Our target is the DUF3572 domain-containing protein from Rhizobium cremeum.

The target sequence is: MKNSNIGVPAEETAVSVLTWLAGEPDMFGRFLALSGTRPDQLRQSIKDPAFLAGMLDFLMAHEPTLLAFCEATGTAPEDVVRASQHYTGPTLGSGEY

The starting antibody Fv, numbered sequentially along each chain, is: VH: EVQLVESGGGLVQPGKSLKLSCEASGFTFSSYIMHWVRQAPGRGLESVAYINRNGSLTKYADAVKGRFTVSRDNAKNLLFLQMNILKSEDTAMYYCARELPGFDYWGQGTMVTVSS VL: DIQMTQSPSSLPASLGDRVTINCQASQDVKFLLNWYQQKPGKAPKLLIYYADSLEDGVPSRFSGSGSGRDSSFTISSLESEDIGSYYCQQNIWNSFTFGPGTKLEIK

Here is the predicted structure of the unmutated complex.
């Protein structure tokens, strides 16, 4: 994966969230249950953009969780918002203005 | 291109202090968690310290707690390791490394020799 | 703290051999396990992340497998350039522990 001089790519932010969340056993278990992901599906799921989008939504749905991630990693909350927008964003024909 | 360059190593007597630097280029330094890893001559790799993206959280190996301090200056793309009360067992090559899931880029290291 | 072990500690092998190195963690590390190669006199190089994902530019003869507490690293057909030491590493967030290493030598 190639880094740029103008900030953290959304994919790198998603990877950081995945790494942090997978190390939080209770919270990760809740995310997997909500996403309908069985443990034997996990290796394929983490490659799926839809799974990563759901993970970012899970993180952003509860502000204390988002803040815990940001404090642990030193990530700006705006980077998480930007990553979420990347996985759901400019190709939205879903009714966004 | 990503580059990490360590400096500040040398020969030092036990009980003295030394400050290592790592200069980063070719990427947005403030966006990455950074690590110090050491390797004693003929030995394996040992994590020494890490510092999160904005410097608000640090962690240390038990062997160096209370003696070493990791810090960063994101405006200058610099990572530091202040090593106090050096012991002979701190003799090692010291690498800085960038974290993605895994340490995807390493410097070439700076050698610290602690000997009387 | 998570302790990591590797076996074997030293591995003599012939060119063309299939080589396997094992890594065991004292706790479940899920897929948060990496493999590094270190050639003599050089800095380590990341080969495998997330237990089985190949880093860009790494030859396909290298592979990783496993999860939880037990993982392995395989070279499908040993080449002379593969000589060096190999390290596993767990990276549960805020905790990064290397295995003791495996020295791979040509017989």
């Amino acid at each position: 994966m190639k880094n740029s001089n103008i900030g953290v790519p959304a994919e790198e932010t998603a990877v950081s969230v995945l790494t942090w969340l997978a190390g939080e056993p209770d919270m990760f278990g809740r995310f997997l249950a909500l996403s309908g992901t069985r443990p034997d599906q996990l290796r394929q799921s983490i490659k799926d953009p839809a799974f990563l989008a759901g993970m970012l939504d899970f993180l952003m749905a509860h502000e204390p969780t988002l803040l815990a991630f940001c404090e642990a990693t030193g990530t700006a909350p705006e980077d998480v918002v930007r990553a979420s927008q990347h996985y759901t964003g400019p190709t939205l024909g879903s009714g966004e203005y | 291109e990503v580059q990490l360059v360590e400096s500040g190593g040398g020969l030092v007597q036990p009980g003295k202090s030394l400050k290592l630097s790592c200069e980063a280029s070719g990427f947005t330094f403030s966006s990455y968690i950074m690590h110090w890893v050491r390797q004693a001559p003929g030995r394996g790799l040992e994590s020494v310290a890490y510092i999160n993206r904005n410097g608000s959280l640090t962690k240390y190996a038990d062997a160096v707690k209370g003696r070493f301090t990791v810090s960063r200056d994101n405006a200058k793309n610099l990572l530091f390791l202040q090593m106090n009360i050096l012991k002979s067992e701190d003799t090692a090559m010291y690498y800085c490394a960038r974290e993605l899931p895994g340490f995807d880029y390493w410097g070439q290291g700076t050698m610290v020799t602690v000997s009387s | 703290d998570i302790q990591m072990t590797q076996s074997p500690s030293s591995l003599p092998a012939s060119l063309g051999d299939r080589v396997t190195i094992n890594c065991q963690a004292s706790q479940d590390v899920k897929f948060l396990l990496n493999w590094y190669q270190q050639k003599p006199g050089k800095a380590p190089k990341l080969l495998i992340y997330y237990a089985d994902s190949l880093e860009d530019g790494v030859p396909s003869r290298f592979s990783g497998s496993g999860s939880g507490r037990d993982s392995s690293f395989t070279i499908s057909s040993l080449e002379s350039e593969d000589i060096g030491s190999y390290y596993c590493q767990q990276n549960i967030w805020n905790s990064f522990t290397f295995g003791p290493g495996t020295k791979l030598e040509i017989k």

Every structure and every change in binding here is predicted rather than measured.

We begin with heavy-chain I33Y + light-chain D52W, and predicted affinity falls sharply. In the starting design, our baseline, I33 in CDR-H1 rests on target T73, and D52 in CDR-L2 forms a salt bridge with target R43. The variant has no reliable pose. Tryptophan gives up the charge pairing, and both new rings need more room, so either could be responsible.

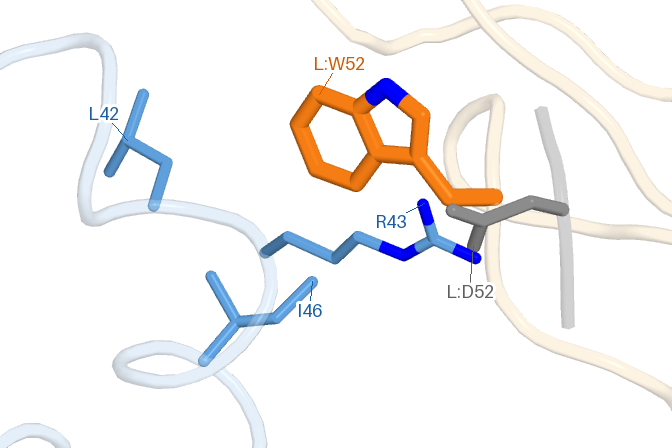
Light-chain D52W beside target L42, R43 and I46, with the old side chain gray, the new one orange and the target blue. Only one of the repeated predictions is pictured each time, with dashes for its possible hydrogen bonds; the text follows the consensus of the predictions, so the two can differ.

Introducing heavy-chain F27L + N52F greatly lowers predicted affinity, again without a dependable pose. F27 has no steady target contact, whereas N52 in CDR-H2 hydrogen-bonds to the backbone of target E71 and A72 and lies against T73 and G74. Phenylalanine cannot make those bonds, a plausible cause, although F27L might also disturb CDR-H1.

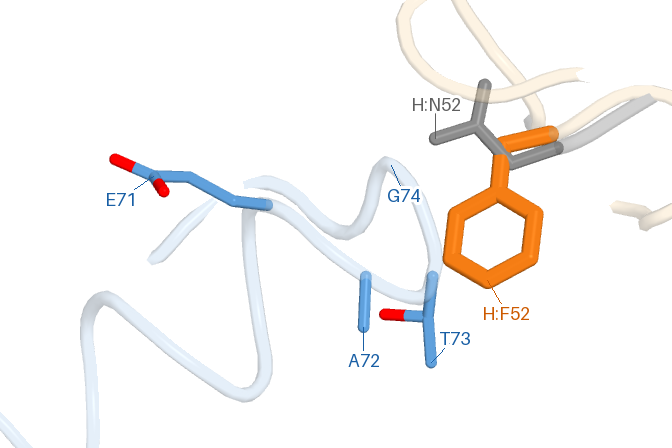
Heavy-chain N52F, overlaid on the baseline pose, with target E71, A72, T73 and G74.

If we make heavy-chain N54I + light-chain N91A, binding is likely to be better. Position 54 goes from packing on target G74 to grazing it, and position 91 only brushes target T19 before and after. Heavy-chain R53 gains contact with target V8 but loses a hydrogen bond to the T73 backbone, and heavy-chain L57 leaves target A72. These shifts do not clearly explain the gain. The variant becomes our baseline.

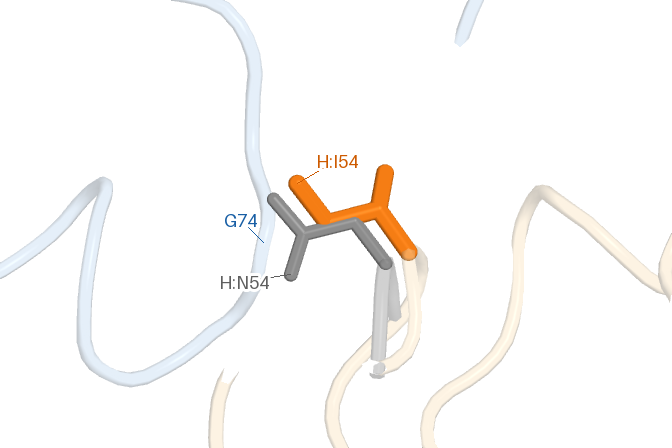
Heavy-chain N54I next to target G74.

With heavy-chain L100F + P101V in CDR-H3, predicted affinity holds. The phenylalanine keeps leucine's contacts with target E12 and V15 and also reaches E11, while valine covers V15 as proline did. Light-chain Y50, however, loses its hydrogen bond to the V15 backbone, perhaps offsetting the wider packing. We keep the baseline.

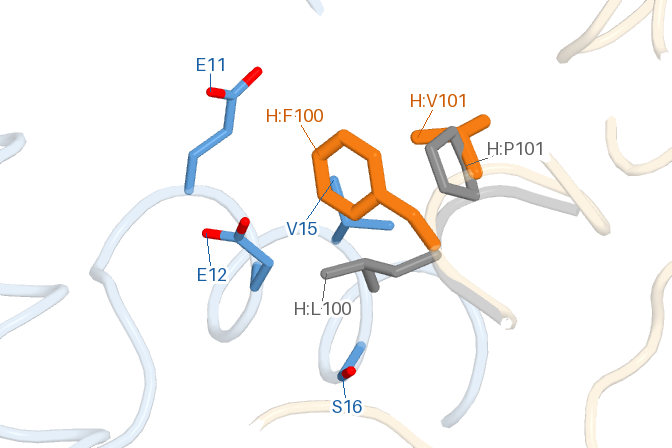
Heavy-chain L100F + P101V with target E11, E12, V15 and S16.

Introducing heavy-chain L57Y + light-chain W93I raises predicted affinity. At 57, leucine's contact with target E71 gives way to tyrosine's with A72. At 93, in CDR-L3, tryptophan touches target W20 and A72, and isoleucine keeps only W20. A72 thus passes from the light chain to the heavy chain, which may be an easier fit, though neither substitution is tested alone. We carry both forward.

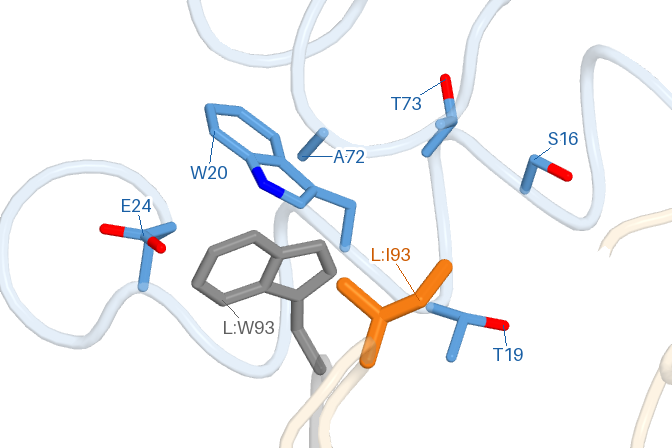
Light-chain W93I among target S16, T19, W20, E24, A72 and T73.

If we make heavy-chain Y57R + light-chain F31L + A91L, binding is likely to be far poorer, and no pose is convincing. In the baseline, F31 in CDR-L1 sits on a hydrophobic patch of target L18, A22, F28 and L42, which leucine may fill less well. But the variant also puts a charge where Y57 meets target A72 and adds bulk at 91, near target T19.

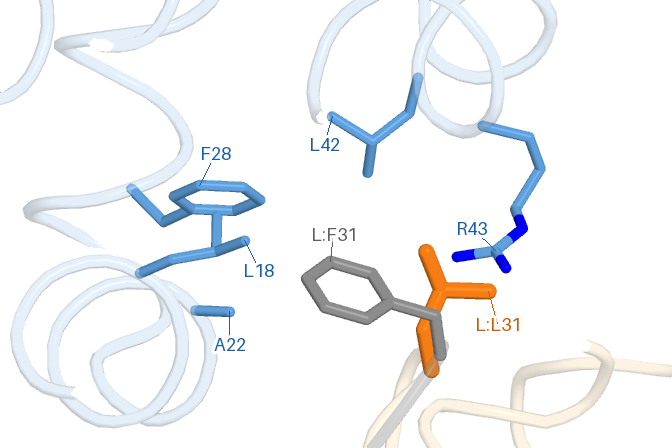
Light-chain F31L, overlaid on the baseline pose, with target L18, A22, F28, L42 and R43.

As a result of heavy-chain S56A + light-chain Y50R + D52E, predicted affinity drops steeply, leaving no trustworthy pose. S56 only skims target E71. Y50 packs against target L18 and I46 and hydrogen-bonds to T19, so arginine would bring a charge onto a nonpolar surface. Glutamate at 52 keeps its charge, but its extra length could misalign the salt bridge with target R43.

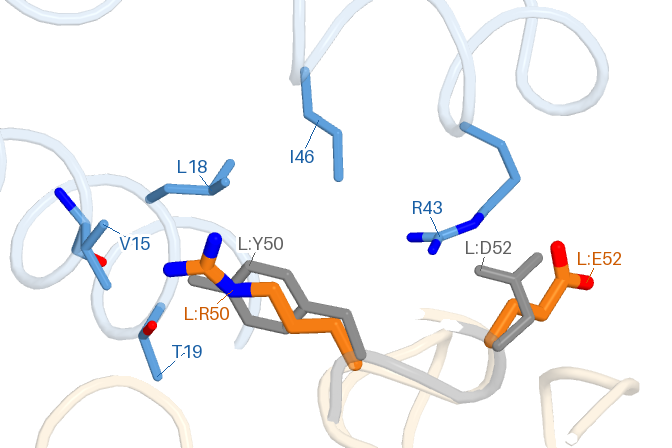
Light-chain Y50R + D52E, overlaid on the baseline pose, with target V15, L18, T19, R43 and I46.

Introducing heavy-chain N52D + light-chain I92L greatly reduces predicted affinity, and the antibody adopts a different pose. N52 bonds to the backbone of target E71 and packs on T73 and G74, but D52 makes no lasting contact. Position 92 moves from target G23 to D26 and M27. Aspartate lacks asparagine's side-chain hydrogen-bond donor, as phenylalanine does, which could explain both results at 52.

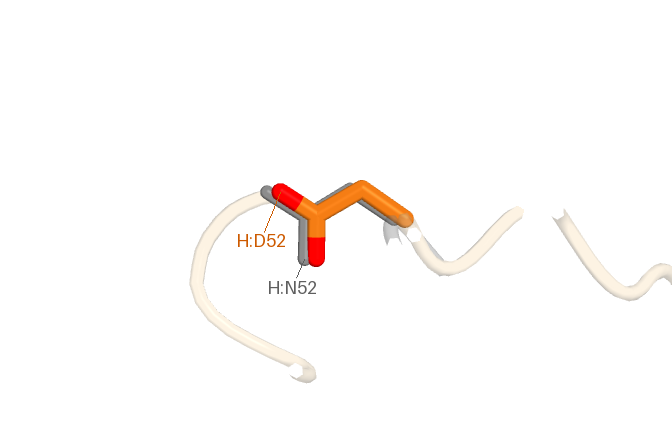
Heavy-chain N52D, with the baseline binder overlaid on the variant's pose and no target residue close enough to draw.

If we make light-chain L32F + I92V, binding is likely to be poorer. L32 lies on target T19 and A22, whereas phenylalanine takes L18, A22 and F28. Its light-chain neighbors pay: F31 loses L18 and A22, though it gains R43, and K30 loses its hydrogen bond to the A22 backbone. The adjacent rings seem to compete for one patch. Meanwhile, the shorter V92 only grazes target G23, where isoleucine packs.

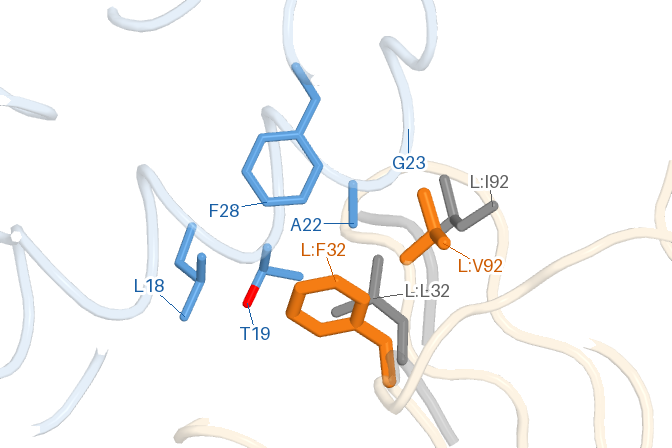
Light-chain L32F + I92V with target L18, T19, A22, G23 and F28.

As a result of heavy-chain L100F + P101V + light-chain N94P, predicted affinity increases. F100 again adds target E11, and V101 stays on V15. P94 gives up asparagine's faint touch on target A72, but neighboring I93 gains S16 and T73. Elsewhere in the light chain, F31 loses target A22 and F28, and Y50 loses its bond to T19. Proline may favorably stiffen CDR-L3, but the baseline has changed since the heavy-chain pair was neutral, so we cannot credit it alone. All three join the baseline.

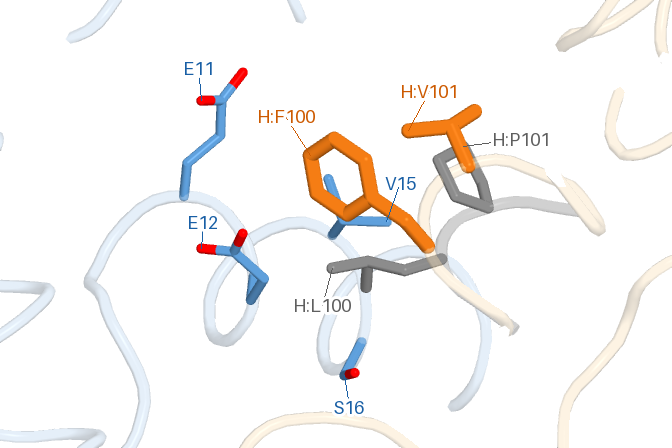
Heavy-chain L100F + P101V against target E11, E12, V15 and S16.

Introducing heavy-chain V101P + light-chain I93W, both starting residues, sharply lowers predicted affinity. Position 101 touches target V15 either way. I93 packs on target S16, T19, W20 and T73 and makes a backbone-to-backbone hydrogen bond with T19. Tryptophan keeps T19 and W20 and reaches A72, but loses S16, T73 and that bond. Its bulk may keep the loop from settling closely.

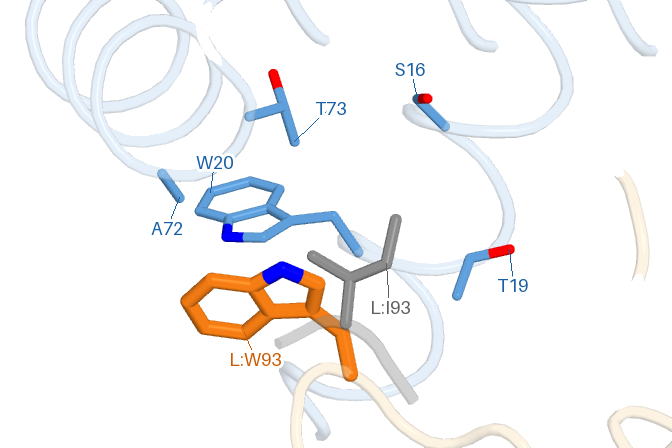
Light-chain I93W with target S16, T19, W20, A72 and T73.

If we make heavy-chain I54G + Y57S + light-chain F31N, binding is likely to be much weaker, with no credible pose. I54 hardly meets target G74, but Y57 covers A72, and F31 covers L18, L42 and I46. Small polar residues in place of both rings probably leave those nonpolar surfaces poorly buried, and glycine may loosen CDR-H2.

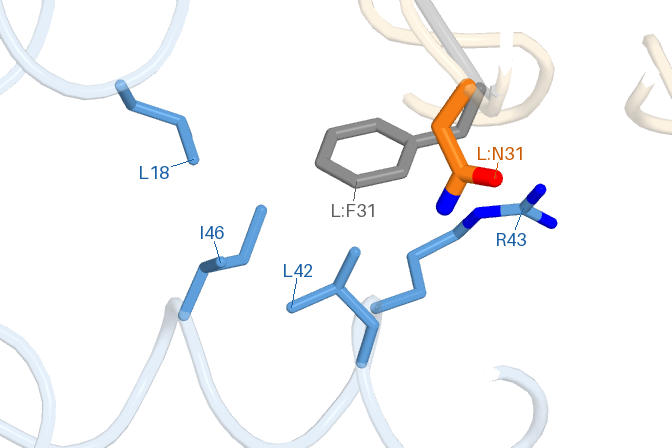
Light-chain F31N, overlaid on the baseline pose, with target L18, L42, R43 and I46.

With light-chain L32I + I93R, predicted affinity decreases greatly. Isoleucine at 32, branching closer to the backbone than leucine, only brushes target T19 and A22. R93 preserves the backbone bond to T19 and the contact with W20, but no longer packs on S16, T19 or T73. Heavy-chain Y50 also loses its bond to the target A72 backbone. The T19 bond alone seems insufficient without snug packing.

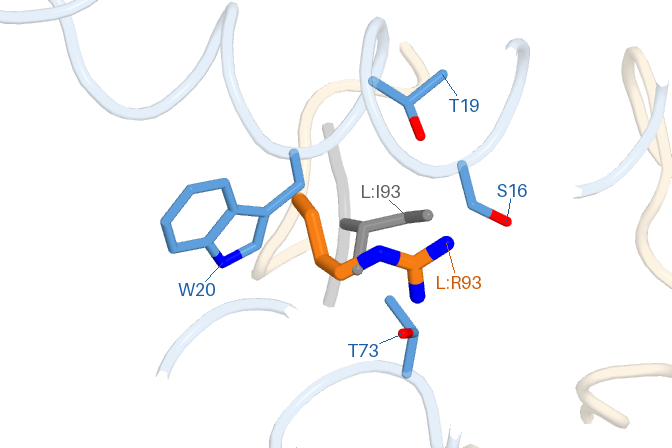
Light-chain I93R with target S16, T19, W20 and T73.

Introducing heavy-chain T28V + light-chain I93L leaves predicted affinity about the same. Neither residue at 28 steadily contacts the target. L93 loses target T73 but retains S16, T19, W20 and the backbone bond, suggesting that a similar aliphatic side chain will serve. Heavy-chain Y57 gains target E71, while light-chain framework G66 loses a backbone hydrogen bond to target R43. The baseline stays.

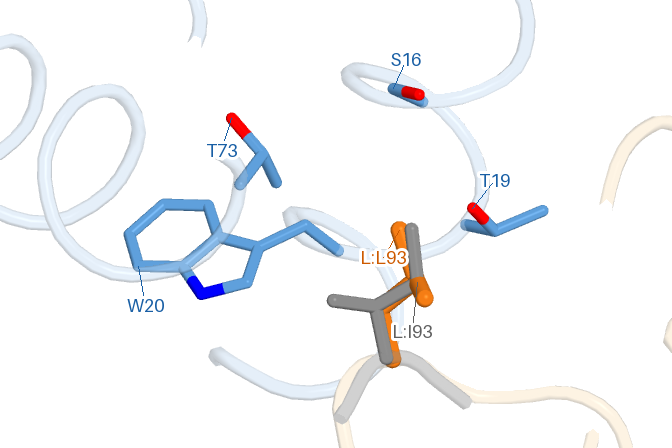
Light-chain I93L with target S16, T19, W20 and T73.

If we make heavy-chain F100Q + V101D + light-chain L32M, binding is likely to be far poorer. Q100 hydrogen-bonds to target E12 but abandons E11 and V15. D101 sets a negative charge on nonpolar V15, near those glutamates, which is probably costly. M32 keeps target T19 and A22 and adds L18, yet light-chain I93 loses its packing on S16, T19 and W20.

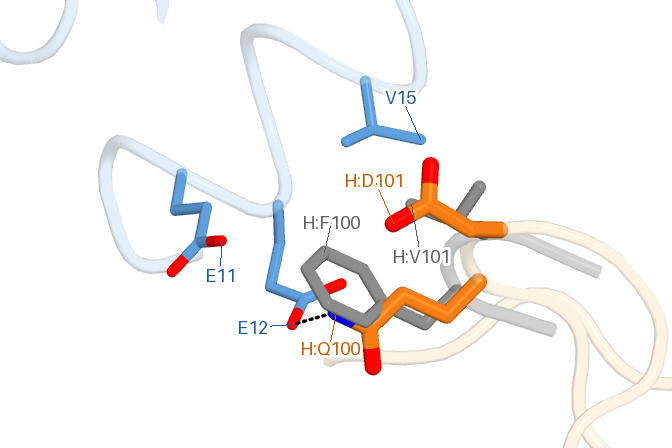
Heavy-chain F100Q + V101D with target E11, E12 and V15.

As a result of heavy-chain R53H + light-chain I93A, predicted affinity plunges, and the pose is uncertain. In the baseline, R53 packs on target V8 and G74, hydrogen-bonds to S16 and T75, and pairs backbones with T73. Histidine is probably too short to span that network, while alanine removes most of the side chain that I93 lays against target T19 and W20.

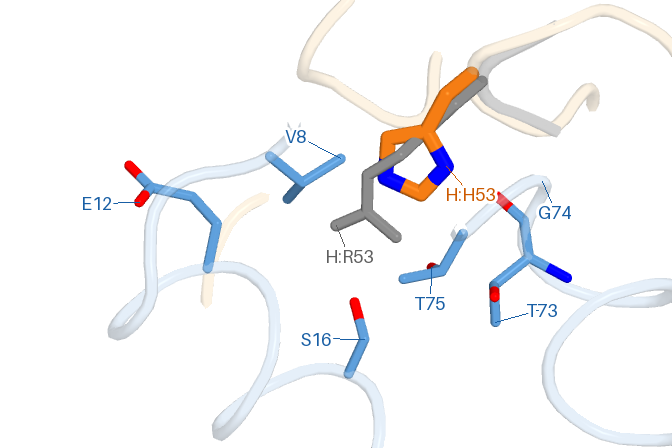
Heavy-chain R53H, overlaid on the baseline pose, with target V8, E12, S16, T73, G74 and T75.

Introducing heavy-chain Y50K + light-chain L32G greatly decreases predicted affinity, with no well-defined pose. Y50 in CDR-H2 hydrogen-bonds to the backbone of target A72, and flexible lysine may not hold that geometry. Glycine removes the side chain covering target T19 and A22. Either loss could matter.

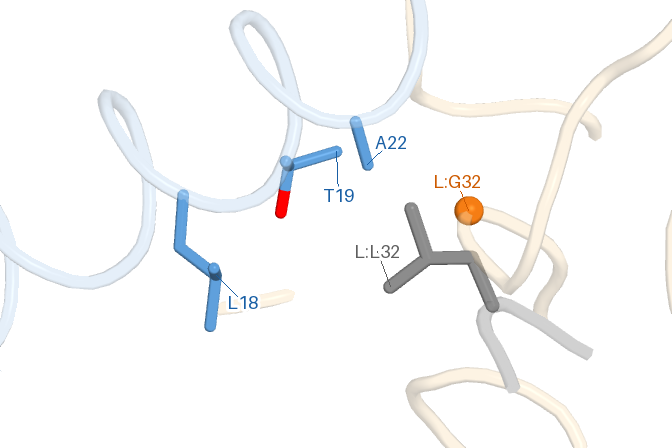
Light-chain L32G with target L18, T19 and A22.

The best design therefore carries heavy-chain N54I + L57Y + L100F + P101V and light-chain N91A + W93I + N94P. It has a confidently modelled interface and is predicted to bind far better than the starting antibody.

Its sequence is: VH: EVQLVESGGGLVQPGKSLKLSCEASGFTFSSYIMHWVRQAPGRGLESVAYINRIGSYTKYADAVKGRFTVSRDNAKNLLFLQMNILKSEDTAMYYCAREFVGFDYWGQGTMVTVSS VL: DIQMTQSPSSLPASLGDRVTINCQASQDVKFLLNWYQQKPGKAPKLLIYYADSLEDGVPSRFSGSGSGRDSSFTISSLESEDIGSYYCQQAIIPSFTFGPGTKLEIK

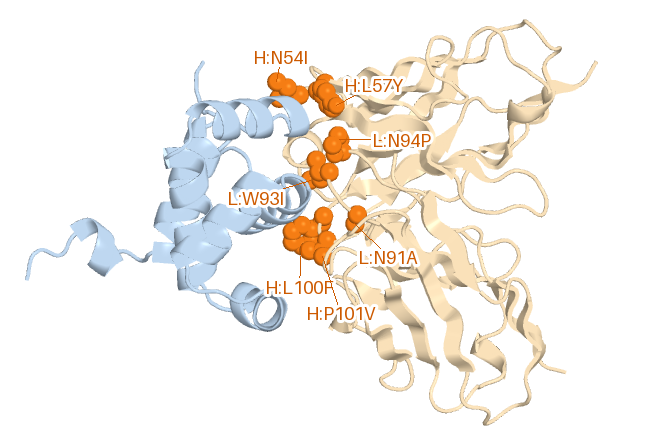
The final complex, with the target pale blue, the binder pale orange and the side chains that differ from the start as orange spheres.

So what does this target want? Since substitutions always come in groups, our preferences for single positions are inferences. On the light chain, the predictions favor aromatic F31 and Y50 over the target's hydrophobic patch around L18 and I46, leucine at 32 on T19 and A22, and aspartate at 52 opposite R43. They favor isoleucine at 92 on target G23, and isoleucine or leucine at 93 against S16, T19 and W20, in a loop with A91 and P94.

On the heavy chain, they favor keeping hydrogen-bonding Y50 and N52 against the target backbone at A72 and E71, with the long R53 reaching S16 and T75. I33 and Y57 supply packing on target T73 and A72, Y32 bonds to E12, and nonpolar residues at 100 and 101 cover V15.

The predictions disfavor charged or small polar residues on the nonpolar patches, the loss of the donor at heavy-chain 52, a second ring at light-chain 32, and anything much larger or smaller than isoleucine at light-chain 93.